# Substitutions at the Interface of a Minibinder for a Phage Virion Morphogenesis Protein

The target is a phage virion morphogenesis protein from Bacteroidales; the chain shown may be one domain of it.

Target sequence: MIDGEQLKRNILDDMRVELFDEFDKNFDRKAFFTKKWKRRANPNAKGSLLMVTGTMRRSIKAEVRGNGVRFTSAVPYAAIHNEGGTGTKPVRQHTRTSRKGKQYTVKAHTRKFTMPKRQFVGDGKRTQEIIKGVIADNVADFNMQLSKFIRK

The binder is an 84-residue minibinder, and this was its starting sequence.

Starting binder: QFKFEKFDFSDFKTPESKKEAKIFKKAISALISNYFSPKFVDSDDDDEIWVDLDEFFEKLYILWVAFQNGDFKKLLELIKALKQ

Predicted structure:
């Protein structure tokens, strides 16, 4: 008996496993597949980067939900590392000393920062290949079972 | 809400030739080639990303039912619609 529910479950389960594995390997590659992550210029920041990426890697979860696969992270900074971009952070009012030794006030303001893109999950050529491969392999297995019921 | 129903192939009138089984394979290949729209949704609250296959499974089910009924004219029509 051929079970259409089993085909759907197999596609979704394989999708979850294969995509998770390949996205997780991007931390080993230090790249989104072949697209290498940008290197930090400050060598003193290397230890912090290793702790951040290790924490992000361990936080990634993949689950089948409905007719799809959901990837989440409990780490709040994962998205800006994955996408890169600019953000803002508040800078509180403070006092500085000029070159001539005079104190002056810097009013509260916002400051932009730039996060280099270190993509580990997302769409791309390899992502497309994995999705299509999972579907094609499961459909091929199904078609083989169907062929066993054809007398010709 | 709904899952694909089980199909009982013990009573199924199989295609008389591998040519008819090829029509189903061609229909699925057309679906795979023209399905590509994983929705990568970035939620401000969760930083979640989705691979959404809902449309793929819905279309797969329609092809499946047509094949099980032996409606190969319907399958060819569905192939044409998928290629639009």
């Amino acid at each position: 008996m051929i079970d259409g529910e089993q085909l759907k479950r197999n596609i979704l389960d394989d999708m979850r496993v294969e995509l998770f594995d390949e996205f997780d390997k991007n931390f080993d590659r230090k790249a989104f597949f072949t697209k290498k992550w940008k290197r930090r210029a400050n060598p003193n920041a290397k230890g912090s980067l290793l702790m951040v990426t290790g924490t992000m890697r361990r936080s990634i979860k993949a689950e089948v939900r409905g007719n799809g696969v959901r990837f989440t992270s409990a780490v709040p900074y994962a998205a800006i590392h994955n996408e890169g971009g600019t953000g803002t952070k508040p800078v509180r009012q403070h006092t500085r000393t000029s070159r001539k030794g005079k104190q002056y006030t810097v009013k509260a303001h916002t400051r932009k920062f730039t996060m280099p893109k270190r993509q580990f999950v997302g769409d791309g050529k390899r992502t497309q290949e994995i999705i299509k491969g999972v579907i094609a392999d499961n459909v091929a297995d199904f078609n083989m079972q169907l062929s066993k019921f054809i007398r010709k | 809400q709904f899952k694909f129903e089980k199909f009982d192939f013990s009573d199924f009138k199989t295609p008389e030739s591998k040519k008819e089984a090829k029509i189903f394979k061609k229909a699925i290949s057309a679906l795979i080639s023209n399905y590509f729209s994983p929705k990568f949704v970035d939620s401000d609250d969760d930083d979640e990303i989705w691979v959404d296959l809902d449309e793929f499974f819905e279309k797969l089910y329609i092809l499946w039912v047509a094949f099980q009924n032996g409606d190969f004219k319907k399958l060819l029509e569905l192939i044409k619609a998928l290629k639009q």

The site combined three parts of the target: an N-terminal helix (Gly4 to Leu19), a C-terminal helical region (Thr127 to Ile150) and a strand (Arg65 to Thr72). The helices offered mostly greasy side chains, including Leu12, Ile135, Val139 and Phe142, while the strand added the positive charges of Arg65 and Arg70. The starting binder laid its first helix along the C-terminal region, paired its second strand with the target's strand, and set Phe57 and Trp64 of its second helix near the N-terminal helix. Every structure and every binding effect described here was computed, not measured, and remains a plausible prediction. Each candidate was compared with the template, the best design up to that point.

1. The first candidate combined Phe12Leu, Ser33Asp and Trp64Phe. In the template, Phe12 (loop) and Ser33 (helix 1) had no steady target contact, while Trp64 (helix 2) packed against the target's Ile2 and Phe142. Predicted effect: the triple substitution in the binder leaves binding to the target about as is. The template was kept. Phe64 still met Phe142 and exchanged Ile2 for Gly4, so one aromatic ring could probably stand in for the other.

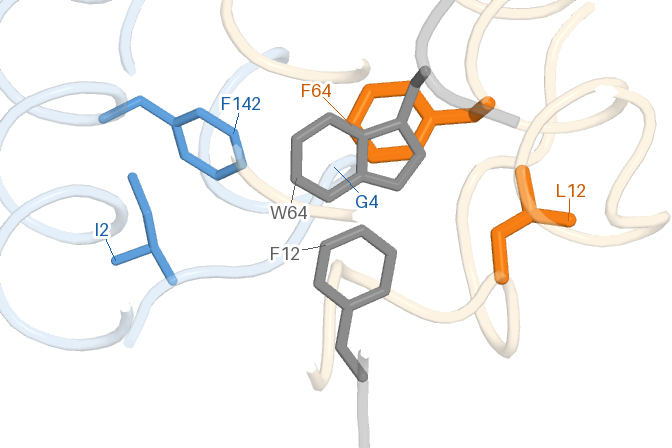
Binder substitutions Trp64Phe and Phe12Leu near target residues Ile2, Gly4 and Phe142, with old side chains gray, new ones orange and the target's residues blue. Each close-up shows one of several predicted models, with close polar atoms joined by dashes; the discussion ignores those that don't recur across predictions.

2. Tyr35Phe and Val51Ile came next. Tyr35, in a loop, had no steady contact; Val51, in strand 2, shared a backbone hydrogen bond with the target's Val69. Our calculations indicated that the pair disfavored complex formation with the target, and the template stayed unchanged. Ile51 kept the backbone bond and added packing on Met15 and Phe71. The contacts therefore do not explain the predicted loss.

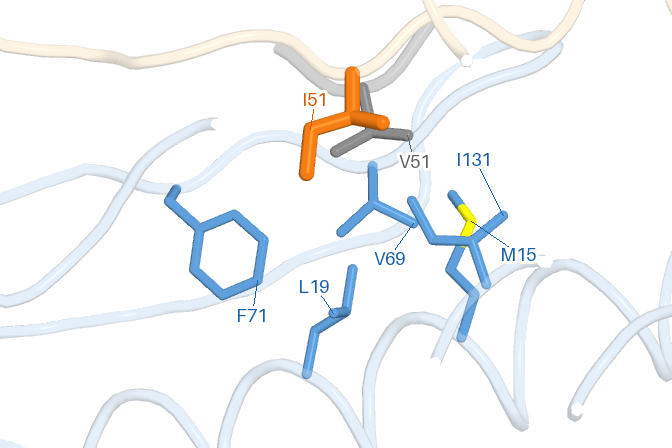
Val51Ile in the binder, beside target residues Met15, Leu19, Val69, Phe71 and Ile131.

3. This candidate carried Leu60Trp and Phe67Gln, both in helix 2. Leu60 only grazed the target's Leu7, and Phe67 had no steady contact. If both are engineered into this binder, the target is predicted to find it a far looser partner. The template did not change. The model gave no trustworthy placement of the complex, so no new contacts can be described. The bulk of Trp60 may have been hard to accommodate, but the two changes were not separated.

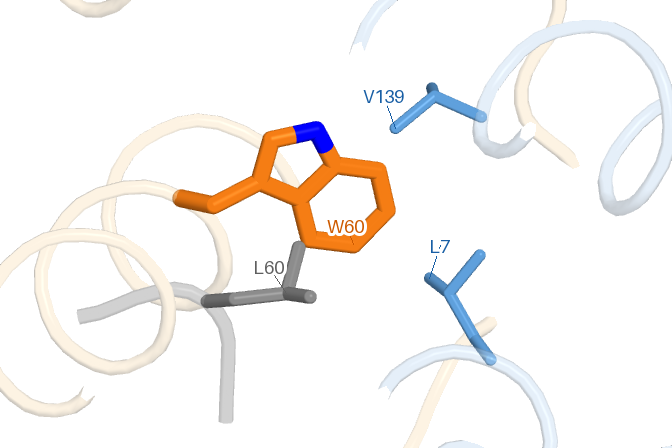
Leu60Trp in the binder, with target residues Leu7 and Val139.

4. Phe7Ile, Asp11Glu and Lys25Met were introduced together. Phe7 and Asp11, both in loops, lacked steady contacts; Lys25, in helix 1, lightly touched the target's Asn143. Predicted effect: the three substitutions in the binder strengthen binding to the target. All three were carried into a new template. Met25 packed on Asn143 and Leu146, and Ile7 formed a backbone hydrogen bond with Ile2. An uncharged, greasy side chain plausibly suits Leu146 better than lysine, though the gain belongs to the set.

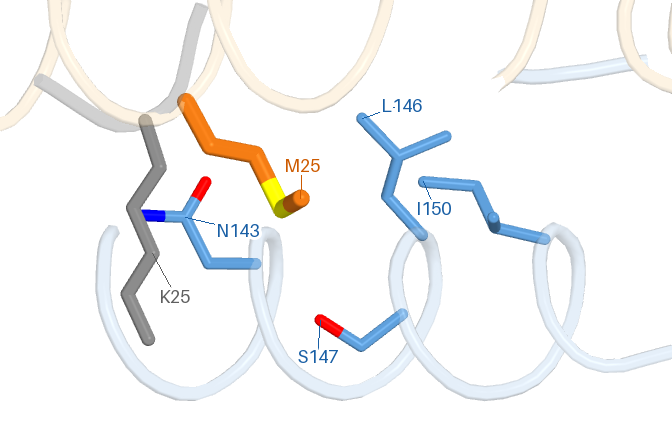
Lys25Met, with the old binder laid onto the new pose, near target residues Asn143, Leu146, Ser147 and Ile150.

5. Lys6Ile, Tyr35Phe and Phe57Leu followed. Lys6 (loop) packed on the target's Met1 and Asp3, Tyr35 brushed Lys132, and Phe57 (helix 2) packed on Lys8, Ile11, Leu12 and Asn67. Our calculations indicated that this combination strongly disfavored complex formation with the target; the template was retained. No dependable pose emerged. Leucine's smaller, non-aromatic side chain may have filled the Phe57 site poorly, but any of the three could have contributed.

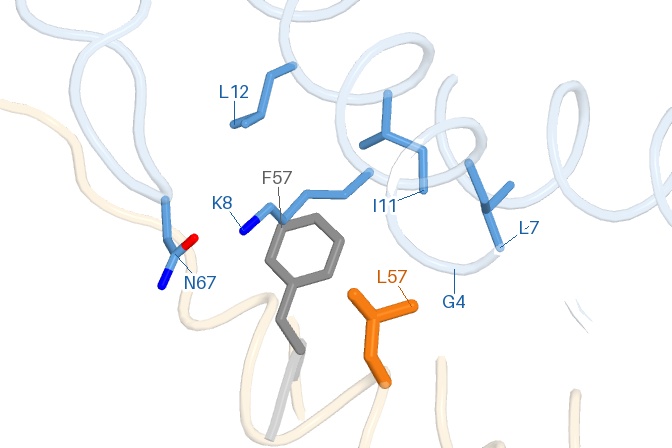
Phe57Leu in the binder, with target residues Gly4, Leu7, Lys8, Ile11, Leu12 and Asn67.

6. The next set was Phe4Ile, Pro38Arg and Leu60Phe. Phe4 (loop) packed on the target's Gly4, Glu5 and Lys8, with its backbone hydrogen-bonded to Glu5. Pro38 (loop) packed on Gln128 and Ile131, and Leu60 skimmed Leu7. If these three are engineered into this binder, the target is predicted to find it a looser partner. The template stood. Phe60 gained packing on Leu7 and Phe142, but Ile4 no longer packed on Glu5, and Arg38 only lightly met Gln128 and Lys132. Placing one positive charge near another may have been costly.

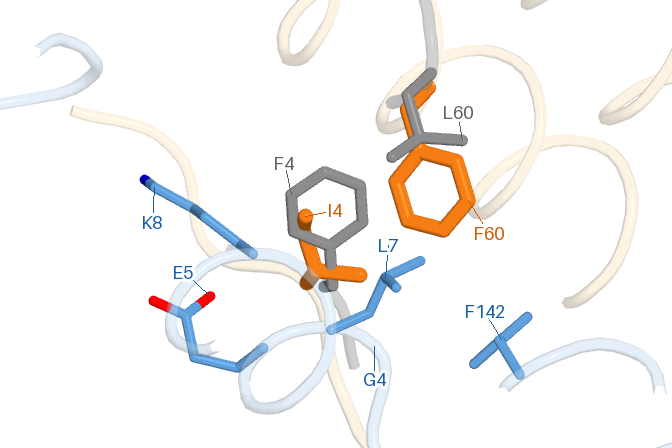
Phe4Ile and Leu60Phe in the binder, near target residues Gly4, Glu5, Leu7, Lys8 and Phe142.

7. Phe9Arg was tested alone. Phe9, in a loop, packed on the target's Met1, Ile2 and Phe149. Predicted effect: Phe9Arg in the binder strengthens binding to the target. Arg9 joined the template. It kept only the Phe149 contact, while the binder's Phe12 newly packed on Ile150 and its Phe67 on Leu146. The improvement can be assigned to this substitution, but the contacts do not make its cause clear.

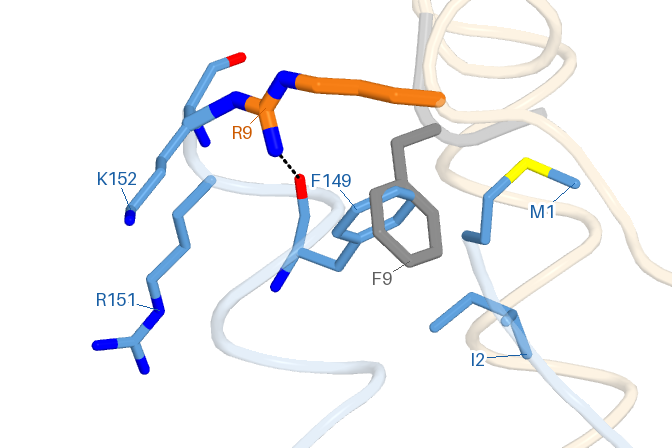
Phe9Arg in the binder, with target residues Met1, Ile2, Phe149, Arg151 and Lys152.

8. Pro38Ala, Trp50Met and Leu60Met were combined. Pro38 packed on the target's Gln128 and Ile131, and its backbone bonded to Gln128. Trp50, in strand 2, packed on Arg65 and Arg70; Leu60 barely met Leu7. Our calculations indicated that the trio favored complex formation with the target, and it became part of the template. Ala38 kept the backbone bond and Ile131, Met50 packed on Arg65, Gly68, Val69 and Arg70, and Met60 packed on Leu7. Methionine's flexible, greasy chain may suit these surfaces, although individual contributions remain unknown.

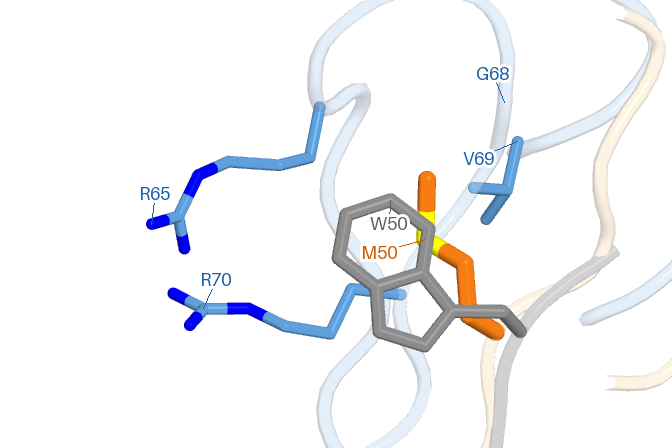
Trp50Met in the binder, beside target residues Arg65, Gly68, Val69 and Arg70.

9. Phe4Tyr, Ile32Val and Trp64Phe were tried together. Phe4 held its contacts with the target's Gly4, Glu5 and Lys8; Ile32 (helix 1) packed on Lys132, Ile135, Ala136 and Val139; Trp64 packed on Ile2, Asp3, Gly4 and Phe142. If the three are engineered into this binder, the target is predicted to find it a nearly unchanged partner. None was adopted. Tyr4 preserved every Phe4 contact, Val32 lost only Lys132, and Phe64 kept Gly4 and Phe142 while gaining Leu7. Similar size and character probably account for the tolerance.

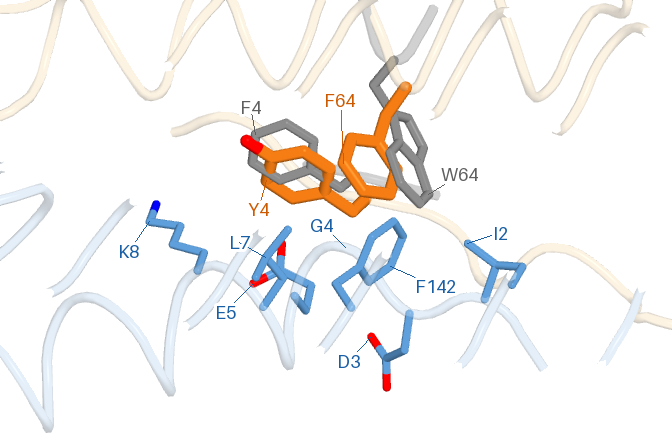
Trp64Phe and Phe4Tyr in the binder, near target residues Ile2, Asp3, Gly4, Glu5, Leu7, Lys8 and Phe142.

10. Ile7Ala and Lys22Phe formed the next candidate. Ile7 shared a backbone hydrogen bond with the target's Ile2, and Lys22, in helix 1, packed on Ile150. Predicted effect: the two substitutions in the binder weaken binding to the target. The template was not altered. Ala7 kept its backbone bond, whereas Phe22 gave up Ile150 for a faint touch on Ser147. Losing that contact may have mattered, but the pair was not separated.

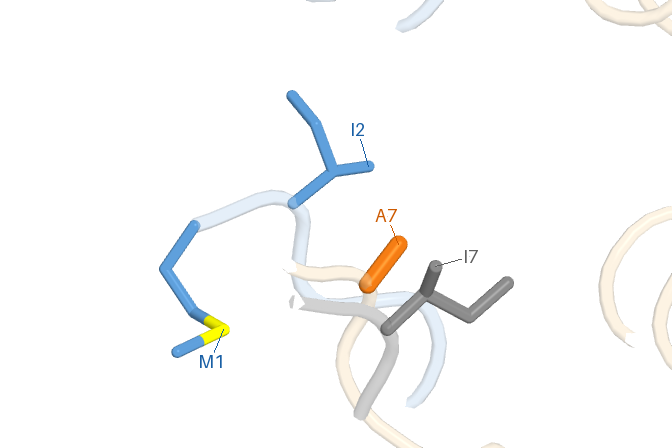
Ile7Ala in the binder, with target residues Met1 and Ile2.

11. Lys6Pro, Phe40Ile and Ile49Val were assessed as a group. Lys6 packed on the target's Met1 and Asp3; Phe40 (strand 1) on Gly122, Asp123 and Thr127; Ile49 (strand 2) on Val121, with a backbone hydrogen bond to Phe71. Our calculations indicated that the group was roughly neutral toward complex formation with the target. The previous template remained in use. Pro6 lost Asp3 and Ile40 lost Thr127, while Val49 retained both interactions. At positions 40 and 49, one greasy side chain probably substituted adequately for another.

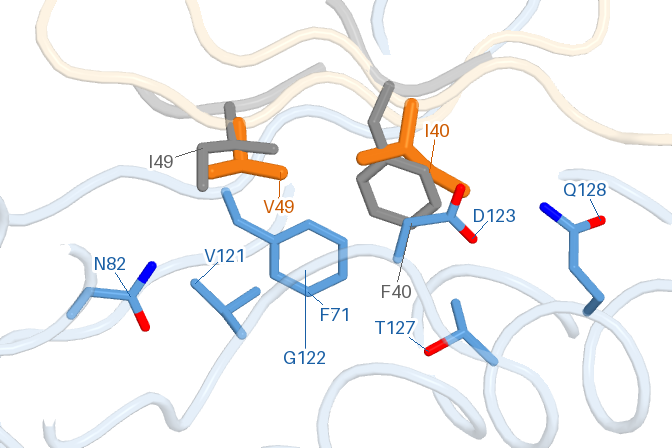
Ile49Val and Phe40Ile in the binder, near target residues Phe71, Asn82, Val121, Gly122, Asp123, Thr127 and Gln128.

12. Asp47Tyr and Asp54Tyr replaced two acids. Asp47, in strand 2, made only slight contacts with the target, from Phe71 to Ala79; Asp54, in helix 2, hydrogen-bonded to Asn67. If both are engineered into this binder, the target is predicted to find it much the same partner. The template was left alone. Tyr47 packed on Ala78, Ala79, Asn82 and Glu83 and hydrogen-bonded to the last two, while Tyr54 merely touched Asn67. The new contacts at 47 may have offset the lost bond at 54.

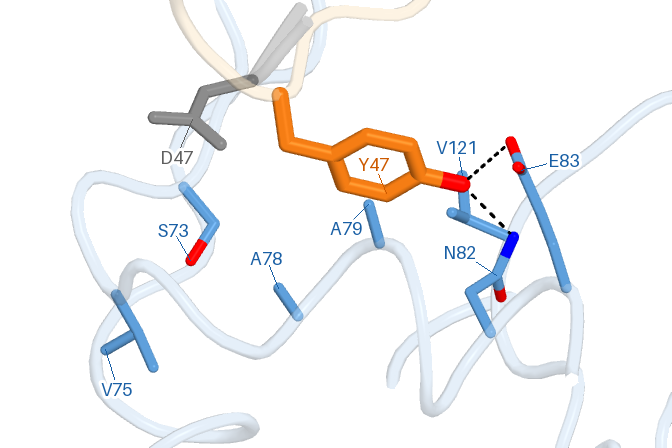
Asp47Tyr in the binder, with target residues Ser73, Val75, Ala78, Ala79, Asn82, Glu83 and Val121.

13. Arg9Val was tested alone. Arg9 packed on the target's Phe149. Predicted effect: Arg9Val in the binder leaves binding to the target about as is. Arg9 was kept. Val9 packed on Ile2, Leu146 and Phe149, but the binder's Phe12 lost its contact with Ile2. That exchange may explain the balance; a positive charge at position 9 did not appear essential.

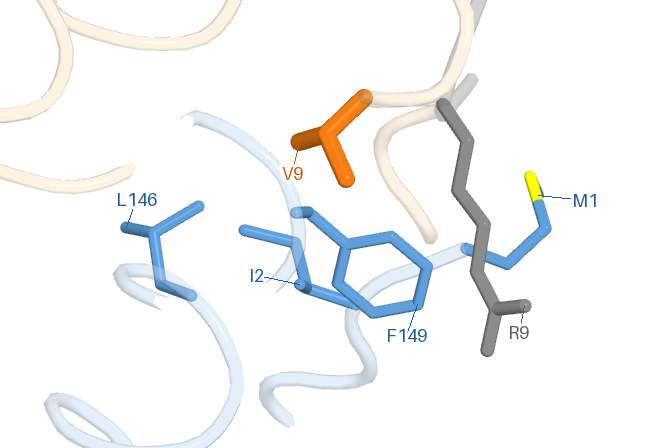
Arg9Val in the binder, with target residues Met1, Ile2, Leu146 and Phe149.

14. Lys3Pro, Glu48Ala and Val51Asn were combined. Lys3 (loop) packed on the target's Glu5. Glu48 (strand 2) formed a salt bridge with Arg70, and Val51 packed on Met15 and Phe71 while sharing a backbone hydrogen bond with Val69. Our calculations indicated that the combination disfavored complex formation with the target; the template was preserved. Pro3 hardly reached Glu5, and neither Ala48 nor Asn51 kept a steady contact. Loss of the charge pair with Arg70 is one likely reason, but not an isolated one.

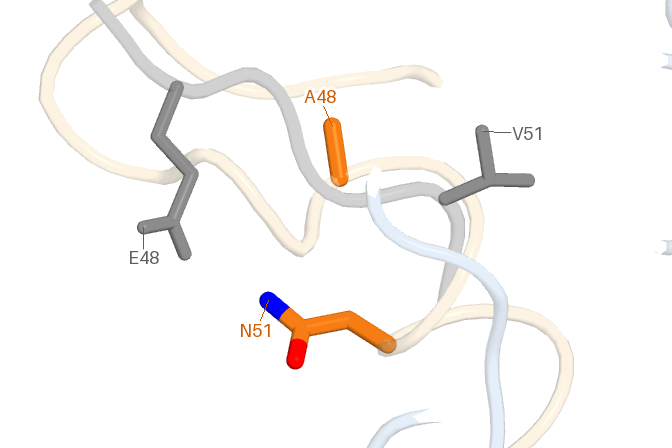
Val51Asn and Glu48Ala, with the old binder laid onto the new pose and no target residue close enough to be drawn.

15. Phe4Thr, Lys6Met and Ile49Lys came together. Phe4 still packed on the target's Gly4, Glu5 and Lys8, Lys6 on Met1 and Asp3, and Ile49 on Val121 beside its backbone bond to Phe71. If this set is engineered into this binder, the target is predicted to find it a far looser partner. The template persisted. Lys49 even gained a salt bridge with Glu83, but Thr4 lost all steady contact and Met6 kept only Met1. Small, polar threonine probably could not replace the phenylalanine ring.

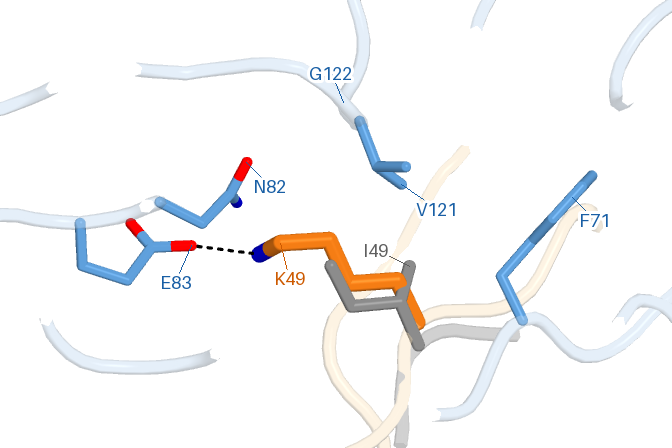
Ile49Lys in the binder, near target residues Phe71, Asn82, Glu83, Val121 and Gly122.

16. Ile28Val, Met50Leu and Met60Glu were introduced. Ile28, in helix 1, packed on the target's Val139; Met50 on Arg65, Gly68, Val69 and Arg70; Met60 on Leu7. Predicted effect: the three substitutions in the binder greatly weaken binding to the target. The template was unchanged. With no reliable pose, the replacements' contacts are unknown. A negative charge facing greasy Leu7 is a plausible problem, but blame cannot be divided among the three.

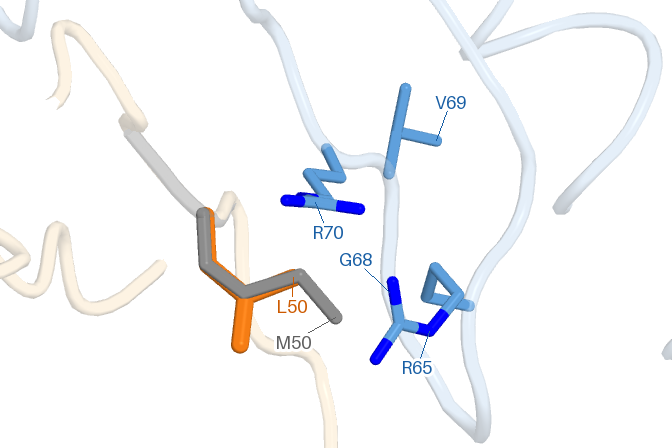
Met50Leu in the binder, beside target residues Arg65, Gly68, Val69 and Arg70.

17. Ile28Leu was paired with Ser37Gly. Ile28 packed on the target's Val139, and Ser37, in a loop, slightly touched Gln128. Our calculations indicated that the pair favored complex formation with the target, and both substitutions entered the template. Leu28 packed on Phe142 as well as Val139, while Gly37 touched Gln128 as lightly as before. The binder's Tyr35 also gained a hydrogen bond to Gln128 and packing on Lys132 and Ile135. Greasy contact with Phe142 may have helped, though the two changes were not separated.

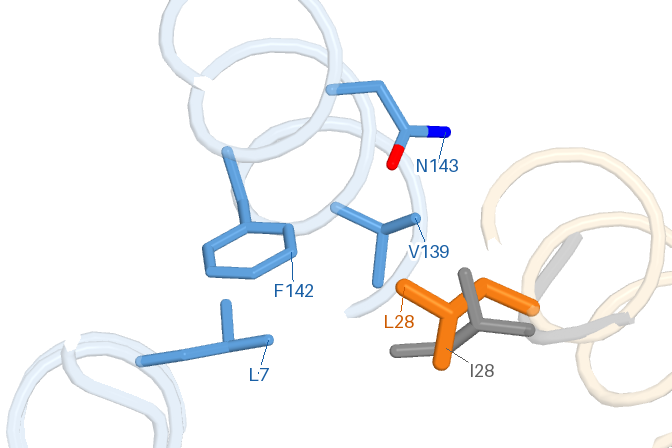
Ile28Leu in the binder, with target residues Leu7, Val139, Phe142 and Asn143.

This last template was the overall best, predicted to bind far better than the starting design. It carried Phe7Ile, Phe9Arg, Asp11Glu, Lys25Met, Ile28Leu, Ser37Gly, Pro38Ala, Trp50Met and Leu60Met.

Final binder: QFKFEKIDRSEFKTPESKKEAKIFMKALSALISNYFGAKFVDSDDDDEIMVDLDEFFEKMYILWVAFQNGDFKKLLELIKALKQ

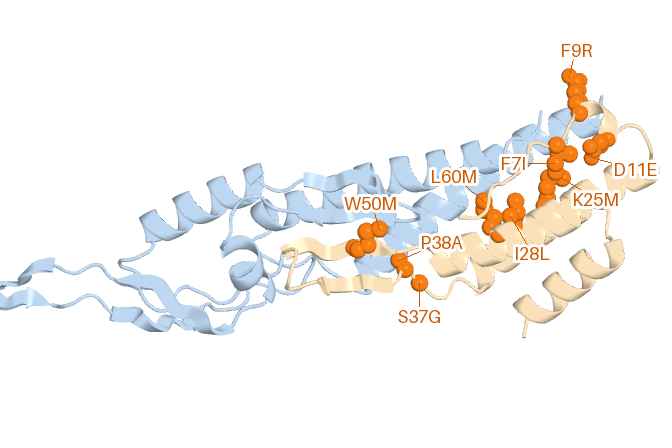
The whole final complex, with the target pale blue, the binder pale orange and the side chains that differ from the start shown as orange spheres.

What this target wants, according to the predictions, is a greasy core with a few well-placed polar contacts. Along the C-terminal helical region, they favored methionine at binder position 25 and leucine at 28, facing Leu146, Val139 and Phe142. Against the N-terminal helix, phenylalanine at 57 appeared valuable, position 4 accepted phenylalanine or tyrosine, and position 64 accepted tryptophan or phenylalanine. Methionine was favored at 60; sets carrying tryptophan, phenylalanine or glutamate there fared worse.

Along the target's strand, the best design used methionine at 50, glutamate at 48 to pair with Arg70, and valine at 51. Position 49 tolerated isoleucine or valine. In the loops, small alanine at 38 kept the backbone bond to Gln128, and position 9 worked equally well with arginine or valine, arginine having outperformed phenylalanine.

The predictions advise against losing the aromatic ring at 4 or 57, removing the negative charge at 48, placing arginine at 38 near Lys132, or putting a charge at 60. Most of these warnings come from combined substitutions and deserve testing one at a time. Added contacts were also an unreliable guide: isoleucine at 51 and tyrosine at 47 both gained them without a predicted improvement for their candidates.